Biochemist: The target is Plasmid stabilization system protein, from Archaea.
Target sequence: MGRYSVLISKKADKFLSSKIDKKIKRKILDEILDLEDFPFLALSHDMAKIKGRDNYYRFRIGSVRIIFRIEKSDRKIFIEKIDLRGSAYK
Starting binder sequence: MNSGFVNGWREISEAARNAGRELSIPELEARARHLIRLFPNMQRAFRIALRRGTFSVREANELFAMGVEAFREQLPEIRAALRAARAQ

Predicted starting complex, target first:
């Protein structure tokens, strides 16, 4: 039916298993699962392509940054990395 | 926590686990309703994105075109599957 499967790396899953606030974790999971309906929700999220890396995107939820890759032919989205994005951590 | 990884990846979406299986009539109906709601929301988001400059014009156009293509592909497929399931 055209929906994407969403897979998570061990690194990103470890971030979600850390002691983060339950409401923030729920919001991260909900927005990641919205990617099942890529591309319909992409324009409504804080989302951007990563320059110089084909098929890579990032989106933000507050200070959390999520890096994902899209394999259109297989309809798979790979959640590569989740970390805290802040200018203070350059 | 570590269970369920295959080659370093774990599926977390329900749609992914159900890819390729026959969907029930209620599941197909829910999918069609969901898709019908998604499309006008995408059109609205596209207009907002262009006004705000959240994406470059090229990026926004590309994503919007992908969404139109996906909608025009997916909705008829769901409707055909519903007709087939209801005819049994």
């Amino acid at each position: 039916m055209g929906r994407y499967s969403v897979l998570i790396s061990k690194k990103a899953d470890k971030f979600l298993s850390s002691k983060i606030d339950k409401k923030i974790k729920r919001k991260i999971l909900d927005e990641i699962l919205d990617l099942e309906d890529f591309p319909f929700l992409a324009l409504s999220h804080d989302m951007a392509k990563i320059k110089g890396r084909d098929n890579y995107y990032r989106f933000r939820i507050g200070s959390v940054r999520i890096i994902f890759r899209i394999e259109k032919s297989d309809r798979k989205i790979f959640i590569e990395k989740i970390d805290l994005r802040g200018s203070a951590y350059k | 926590m570590n269970s369920g990884f295959v080659n370093g990846w774990r599926e977390i979406s329900e749609a992914a686990r159900n890819a390729g299986r026959e969907l029930s009539i209620p599941e197909l109906e829910a999918r069609a309703r969901h898709l019908i709601r998604l499309f006008p929301n995408m059109q609205r988001a596209f207009r907002i994105a262009l006004r705000r400059g959240t994406f470059s014009v090229r990026e926004a156009n590309e994503l919007f075109a992908m969404g139109v293509e996906a909608f025009r592909e997916q909705l008829p497929e769901i409707r055909a599957a519903l007709r087939a399931a209801r005819a049994q």
What do the structures and the effects on binding rest on?

Structural biologist: Both are computed: every structure and every effect on binding given here comes from a prediction model, and none from a laboratory test.

Biochemist: The starting design is the first reference. Trial 1 makes two swaps, Leu38Asp + Glu59Trp, in helix 1 and helix 2 of the binder. How does the pair change affinity for the target?

Structural biologist: It probably lowers it, by a wide margin, so the reference stays. In the reference, binder Leu38 sits against the target's Asp37, Phe40 and Leu41, and binder Glu59 rests on the target's Lys49. With both swaps the model no longer places the binder with confidence, so there are no new contacts to read. A likely reason is that Asp38 brings a negative charge to a greasy patch that also holds the target's own Asp37. The trial can't divide the blame between the two swaps.

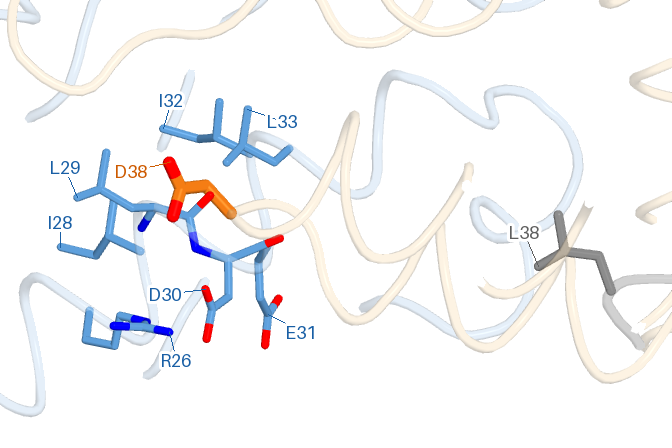
Leu38Asp laid onto the earlier design's pose, with the old side chain in gray, the new one in orange and target residues including Leu29, Ile32 and Leu33 in blue. The close-ups each come from a single predicted structure, whose polar contacts are dashed; the text follows the consensus of the predictions, so the two can differ.

Biochemist: Trial 2 is Arg31Glu + Phe55Arg, one swap in helix 1 and one in the loop before helix 2. Is it expected to be affinity-enhancing or affinity-reducing?

Structural biologist: Expected to be reducing, and strongly; the reference stays. Binder Arg31 forms a salt bridge with the target's Asp37 but also lies near the target's Arg3, a like charge. Binder Phe55 covers the target's Leu43 and Met47. The model gives no trustworthy placement for the double variant. Arg55 may be the problem, since it would set a full charge against two hydrophobic side chains, but Arg31Glu came with it and neither is isolated.

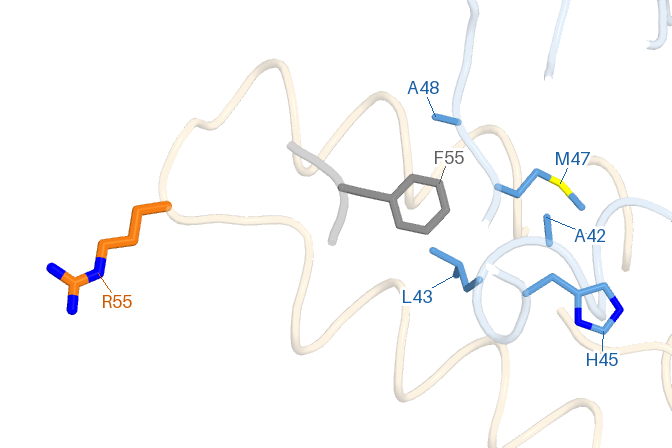
Phe55Arg laid onto the earlier design's pose, near the target's Leu43, His45 and Met47.

Biochemist: Trial 3 is a single swap in the binder's strand 1. Briefly: Glu11Ile and binding?

Structural biologist: Predicted to impair it badly, so the reference is unchanged. Glu11 makes only slight contact with the target's Ser5, Val6 and Leu7, and with Ile11 the predicted pose is lost. The contacts don't explain so large an effect. An oily side chain near Val6 and Leu7 might even have looked attractive on paper.

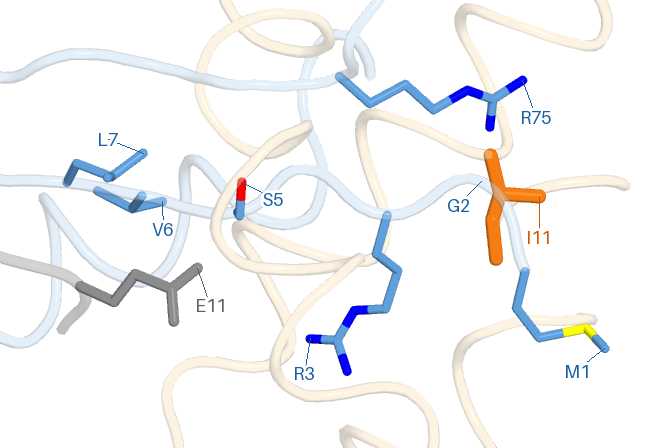
Glu11Ile laid onto the earlier design's pose, near the target's Ser5, Val6 and Leu7.

Biochemist: Trial 4 goes to the far end of helix 2. Does Glu77Asn favour binding or disfavour it?

Structural biologist: It disfavours it, the model predicts, and by a large amount. The reference holds. Glu77 only grazes the target's Met1, yet the variant gets no dependable pose. The swap removes a negative charge, but nothing at the interface shows why that should matter so much.

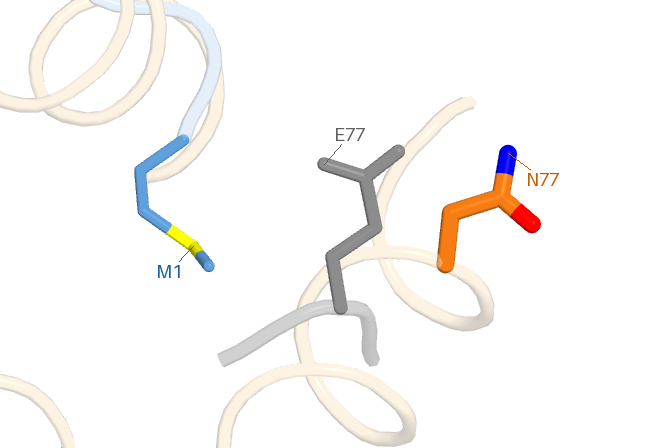
Glu77Asn laid onto the earlier design's pose, near the target's Met1.

Biochemist: Trial 5 is Phe46Arg + Met66Leu, in helix 1 and helix 2. How does it change affinity?

Structural biologist: It probably lowers it, plainly but less drastically, and the reference stays. Here the pose survives. Arg46 still lies against the target's Leu43, as Phe46 did. Leu66 keeps Met66's contacts with the target's Phe38 and Pro39 and adds Lys72. One possible reason is that a charged Arg suits Leu43 less well than an aromatic ring does. The two swaps were made together, so that remains a guess.

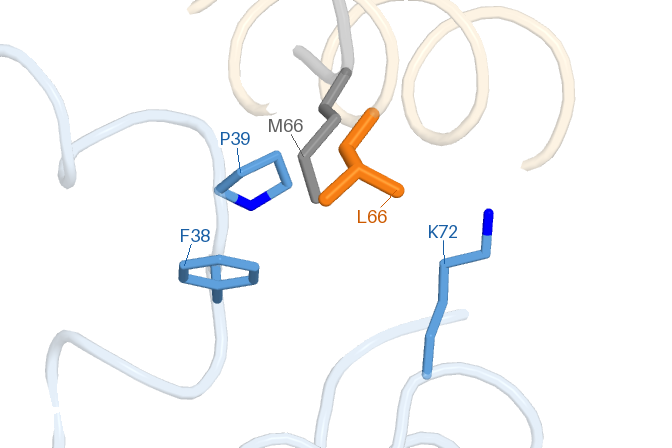
Met66Leu beside the target's Phe38, Pro39 and Lys72.

Biochemist: Trial 6 swaps a glycine in the loop just before strand 1. Is Gly8Thr expected to be affinity-enhancing or affinity-reducing?

Structural biologist: Expected to be reducing, by a large margin, so the reference stands. Gly8 lies close to the target's Ile8, Ser9 and Lys10 with only light contact. With Thr8 there is no reliable pose. Threonine adds a branched side chain where glycine has none, and the loop may have little room for it.

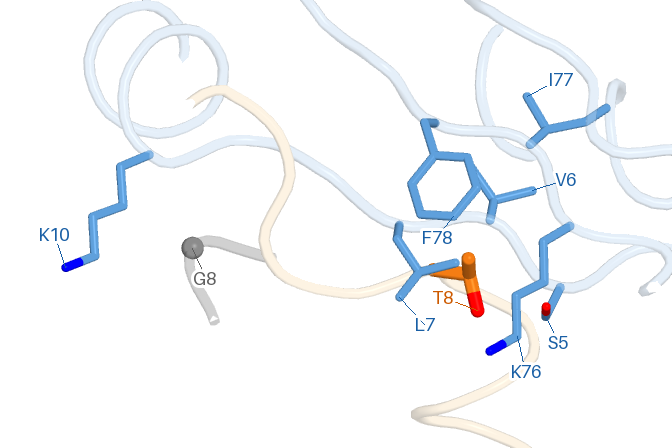
Gly8Thr laid onto the earlier design's pose, near the target's Leu7, Lys10 and Phe78.

Biochemist: Trial 7 returns to position 55, with one swap. Briefly: Phe55His and binding?

Structural biologist: Predicted to improve it, so Phe55His is carried forward into a new reference. His55 keeps Phe55's contact with the target's Leu43, and its side chain hydrogen-bonds to the backbone of the target's Met47. It also touches the target's Asp46. Elsewhere, binder Glu69 gains a salt bridge with the target's Lys72, while binder Leu63 loses touch with the target's Phe38. A plausible reason is that histidine is still aromatic, yet can hydrogen-bond where phenylalanine's side chain can't.

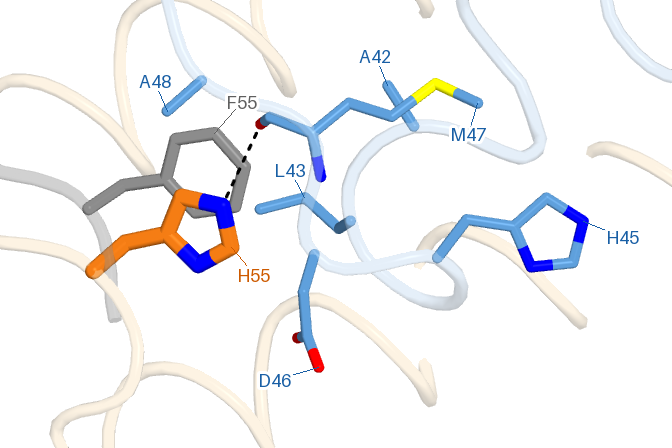
Phe55His beside the target's Leu43, Asp46 and Met47.

Biochemist: Trial 8, on that new reference, is Glu69Asp + Gln74Ile, both in helix 2. Does it favour binding or disfavour it?

Structural biologist: It disfavours it heavily, by prediction, and the reference with His55 stays. Before the swaps, binder Glu69 pairs with the target's Lys72, and the side chain of binder Gln74 hydrogen-bonds to the backbone of the target's Gly2. Afterwards the model finds no convincing pose. Isoleucine can't make a side-chain hydrogen bond, which may be part of the cost. Asp69 keeps the charge on a shorter side chain, and its share is unknown.

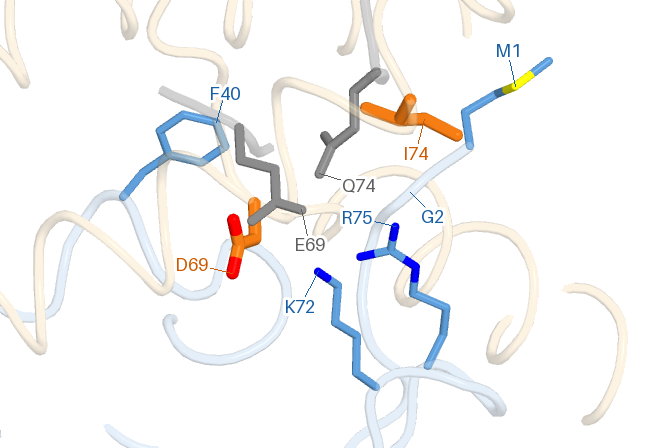
Glu69Asp and Gln74Ile laid onto the earlier design's pose, near the target's Gly2, Phe40 and Lys72.

Biochemist: Trial 9 is another swap at position 8. How does Gly8Asn change affinity for the target?

Structural biologist: It probably lowers it, though less severely than Gly8Thr did, and the reference is kept. Asn8 gains a backbone-to-backbone hydrogen bond with the target's Lys10, and binder Ala70 picks up the target's Pro39. Those look like gains, so the contacts don't explain the result. Since threonine also fares badly here, the position may simply prefer to carry no side chain.

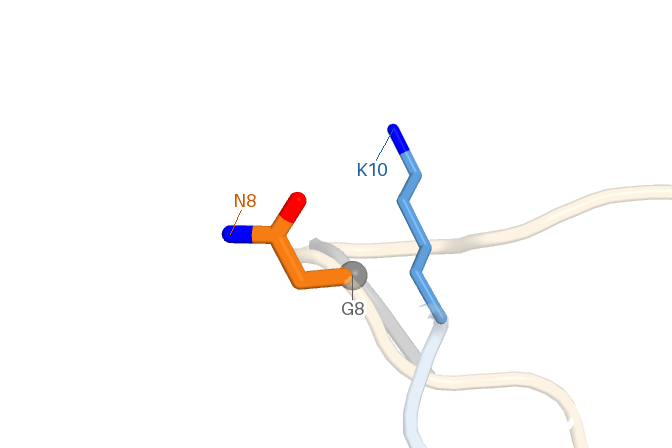
Gly8Asn beside the target's Lys10.

Biochemist: Trial 10 exchanges one aromatic for a larger one in helix 2. Is Phe64Trp expected to be affinity-enhancing or affinity-reducing?

Structural biologist: Expected to be reducing, by a clear but not extreme amount; the reference stays. Both Phe64 and Trp64 make only marginal contact with the target's Leu43, and binder Ala70 gains the target's Pro39. Nothing visible at the interface accounts for the loss. Tryptophan's extra bulk may be awkward for the binder itself, but that is speculation.

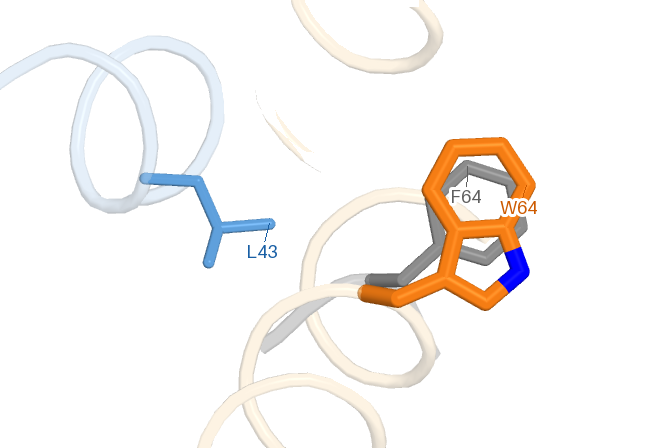
Phe64Trp beside the target's Leu43.

Biochemist: Trial 11 puts a proline into helix 2. Briefly: Phe71Pro and binding?

Structural biologist: Predicted to impair it severely, leaving the reference as it was. Phe71 lies against the target's Phe40, ring near ring. With Pro71 the model can't settle on a pose. Proline fits poorly inside a helix, so the swap probably disturbs the binder's shape as well as removing an aromatic contact.

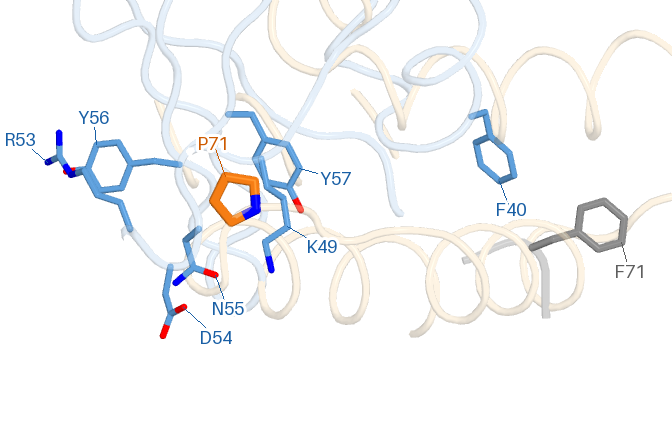
Phe71Pro laid onto the earlier design's pose, near the target's Phe40, Lys49 and Tyr57.

Biochemist: Trial 12 is Leu28Asp + Glu69Ala, one swap in each helix. Does it favour binding or disfavour it?

Structural biologist: It disfavours it, according to the model, and by a wide margin. The reference holds. Position 28 is only lightly in contact with the target's Met1 before and after. Ala69 has no lasting contact, so the salt bridge from Glu69 to the target's Lys72 is gone. The whole pose also shifts: binder Phe5 leaves the target's Lys10 and Asp13 for Leu7 and Ile8, and binder Trp9 loses Leu7. The missing charge pair is a reasonable suspect, though Leu28Asp can't be cleared.

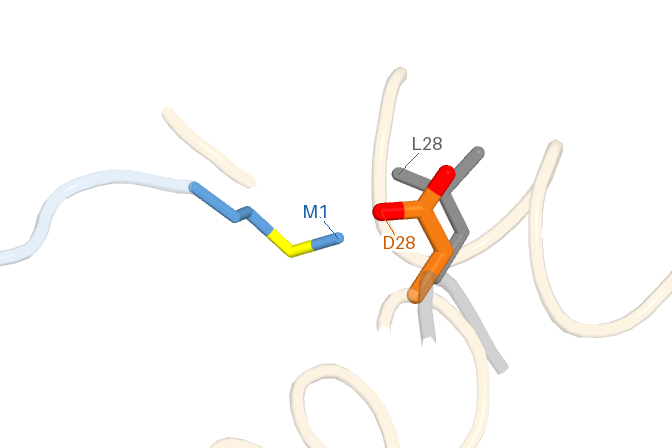
Leu28Asp beside the target's Met1.

Biochemist: Trial 13 is Arg31Glu + Leu63Phe, in helix 1 and helix 2. How does it change affinity?

Structural biologist: It probably raises it, so both swaps join Phe55His in the new reference. In the previous reference, binder Arg31 sits beside the target's Arg3, positive next to positive. Glu31 turns that into a salt bridge. Leu63 touches the target's Ala42 and Leu43, whereas Phe63 reaches those two plus Phe38, Met47, Ala48 and Tyr57. Binder His34 also gains contact with the target's Asp37, and binder Ala70 with Pro39, while binder Ala45 lets go of Ser44. Better-matched charge and a larger hydrophobic side chain both make sense, but the trial doesn't say which swap matters more.

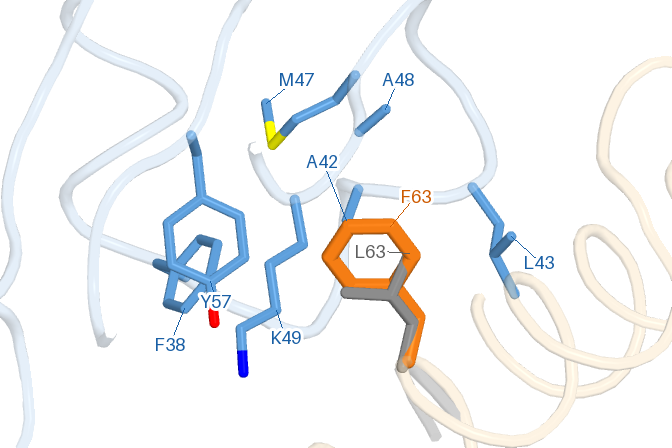
Leu63Phe beside the target's Phe38, Leu43, Met47 and Tyr57.

Biochemist: Trial 14, against this reference, is Phe64Asn + Glu77Asp, both in helix 2. Is it expected to be affinity-enhancing or affinity-reducing?

Structural biologist: Expected to be reducing, by a plain amount, and the reference stays. Asn64 has the same faint contact with the target's Leu43 that Phe64 had. Asp77 settles more firmly against the target's Met1 than Glu77 did, while binder Ser13 loses the target's Ser5. Losing a hydrophobic ring at position 64 may hurt, but the contacts don't settle it and the swaps aren't separated.

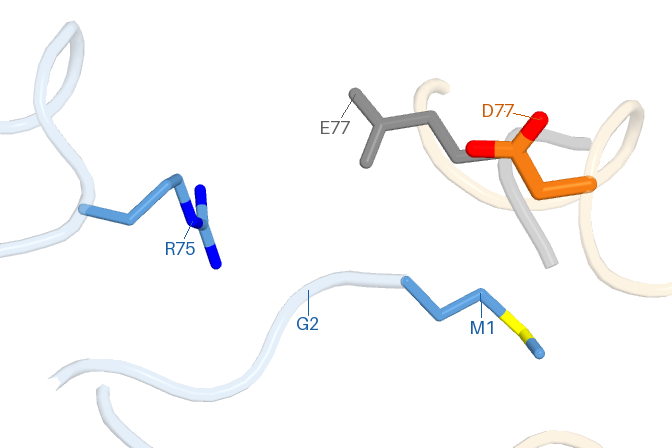
Glu77Asp beside the target's Met1, Gly2 and Arg75.

Biochemist: Trial 15 is Phe5Tyr + Ala15Arg, both in loops near the start of the binder. Briefly: the pair and binding?

Structural biologist: No real effect is predicted, so the reference is unchanged. Phe5 rests on the target's Ser9, Lys10 and Asp13. Tyr5 keeps the last two, loses Ser9 and adds a hydrogen bond to Asp13. Position 15 has no steady contact either way. The new hydrogen bond may roughly offset the lost contact.

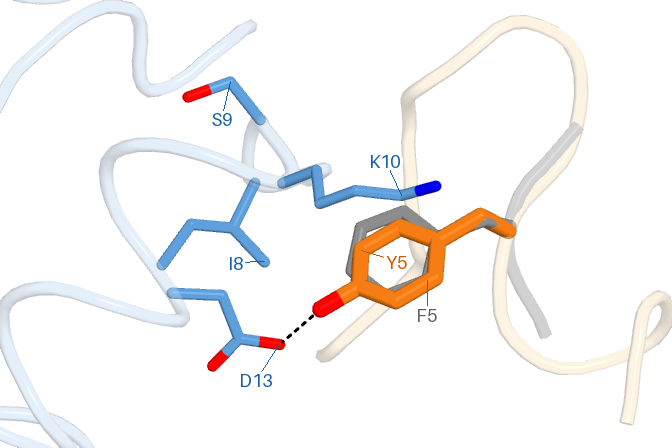
Phe5Tyr beside the target's Ser9, Lys10 and Asp13.

Biochemist: Trial 16 swaps the large aromatic in strand 1. Does Trp9Tyr favour binding or disfavour it?

Structural biologist: Neither, it seems from the prediction, and the reference stays. Trp9 covers the target's Leu7, Ile8, Ser9, Phe78, Ile79 and Glu80. Tyr9 keeps all of these but Ile79, and hydrogen-bonds to the target's Arg69 and Glu80. A smaller ring with a polar group appears to be a fair trade for a larger one.

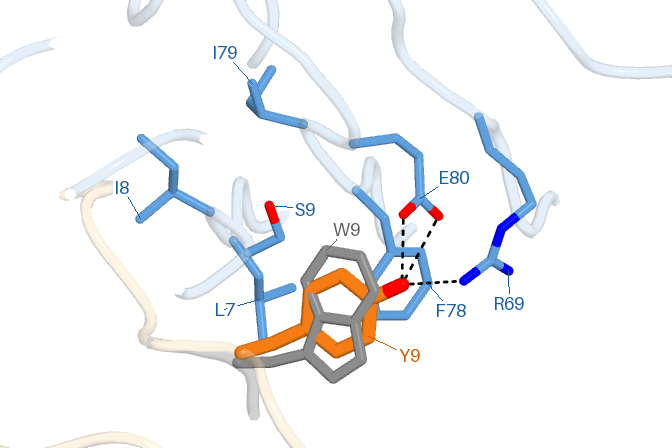
Trp9Tyr beside the target's Leu7, Arg69, Phe78 and Glu80.

Biochemist: Trial 17 combines two positions already seen, as Trp9Tyr + Ala15Arg. How does that change affinity for the target?

Structural biologist: It probably leaves it about the same, and the reference is kept. Tyr9 makes the same contacts as in the previous trial. Arg15 now lies against the target's Arg3, an unfavourable match of like charges, and binder Glu14 loses its backbone hydrogen bond to the target's Glu36. Neither change registers as a clear penalty.

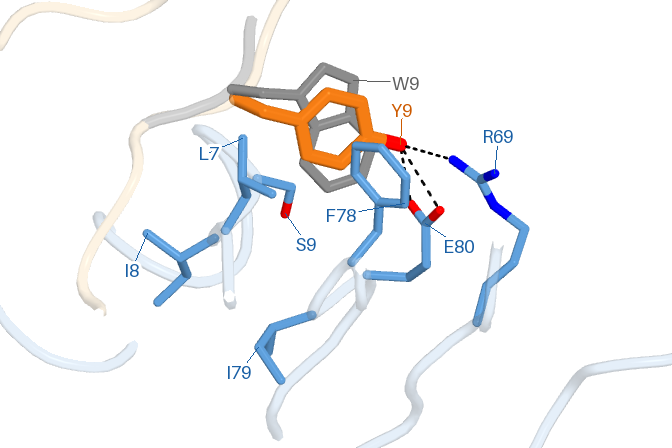
Trp9Tyr, in the variant that also carries Ala15Arg, beside the target's Ile8, Arg69, Ile79 and Glu80.

Biochemist: Trial 18 takes the loop swap alone. Is Ala15Arg expected to be affinity-enhancing or affinity-reducing?

Structural biologist: Expected to be neither, so the reference remains. Ala15 has no steady partner on the target, while Arg15 reaches the target's Arg3 and rests against it despite the matching charge. Any benefit from the added contact may be cancelled by repulsion.

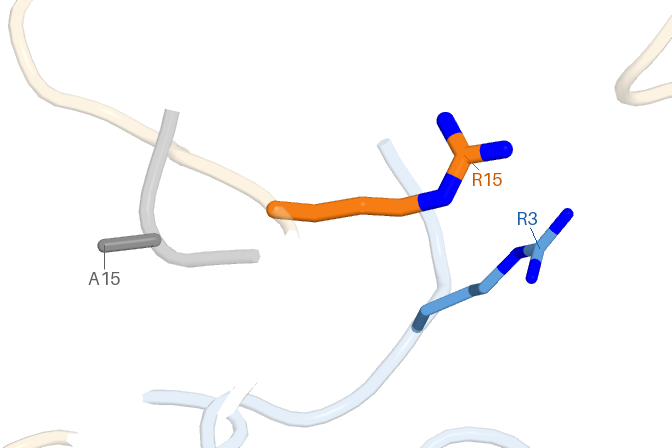
Ala15Arg beside the target's Arg3.

Biochemist: Trial 19 is at the binder's second residue. Briefly: Asn2Ser and binding?

Structural biologist: No appreciable effect is predicted, and the reference stays. Neither Asn2 nor Ser2 has a steady contact with the target, so a small polar-for-polar exchange there has little to act on.

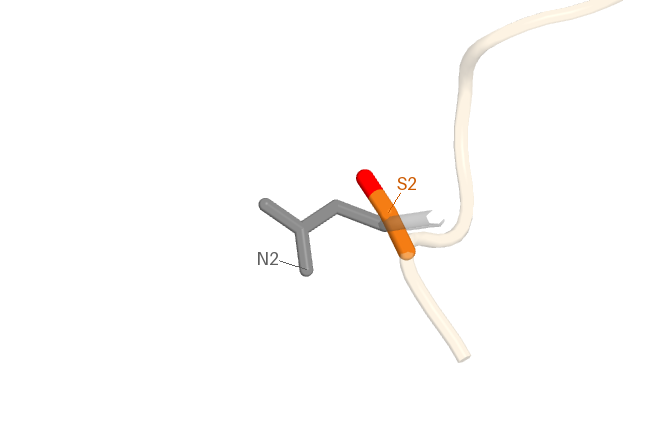
Asn2Ser, with no target residue close enough to be drawn.

Biochemist: Which design is best overall, and how does it compare with the start?

Structural biologist: The best is the starting design with Arg31Glu, Phe55His and Leu63Phe. It is predicted to bind far better than the start, in a pose the model holds with confidence.
Final binder sequence: MNSGFVNGWREISEAARNAGRELSIPELEAEARHLIRLFPNMQRAFRIALRRGTHSVREANEFFAMGVEAFREQLPEIRAALRAARAQ

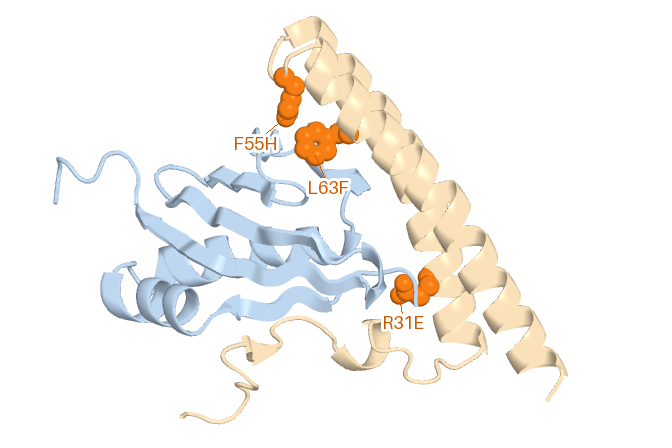
The whole final complex, with the target in pale blue, the binder in pale orange and the side chains that differ from the start as orange spheres.

Biochemist: What, then, does this target want from a binder?

Structural biologist: The predictions favor three things. The first is a strand edge that pairs with the target's own strand. Binder Arg10 and Ile12 form backbone hydrogen bonds with the target's Ile8 and Val6, and a large aromatic at position 9 covers the surface beside them. Trp and Tyr serve about equally there. Position 8 is best left as glycine, since both Thr and Asn cost affinity in the model.

The second is a hydrophobic face on the two helices, set against the target's Phe38, Pro39, Phe40, Ala42 and Leu43. Binder Leu35, Leu38, Met42, Phe63, Met66 and Phe71 supply it. Phe63 reaches widely, though its benefit was seen only together with Glu31. Proline at 71 is to be avoided, and so, probably, is a charge at 38, which was tried only alongside another swap. Phe64 is also worth keeping: Trp alone did worse there, and Asn did worse in a pair.

The third is polar groups matched to their partners. His55 is the clearest case, because it improved the prediction on its own by joining an aromatic ring to a hydrogen bond with the backbone of the target's Met47. Arg at 55 appeared only in a failed pair. Glu31 suits the target's Arg3 in the best design, yet Arg31Glu was also in that failed pair, so its worth depends on context or on its companions. Glu69 opposite the target's Lys72 looks worth keeping, although both of its replacements came with other swaps.

Biochemist: And where is there freedom, or a need for caution?

Structural biologist: Positions 2 and 15 tolerate change, and Phe5Tyr looks harmless in the one pair that tried it. Glu11 and Glu77 call for caution. They touch the target only lightly, yet Glu11Ile and Glu77Asn were each predicted to be very damaging, for reasons the contacts don't reveal. A slight contact is therefore no guarantee that a residue is free to change.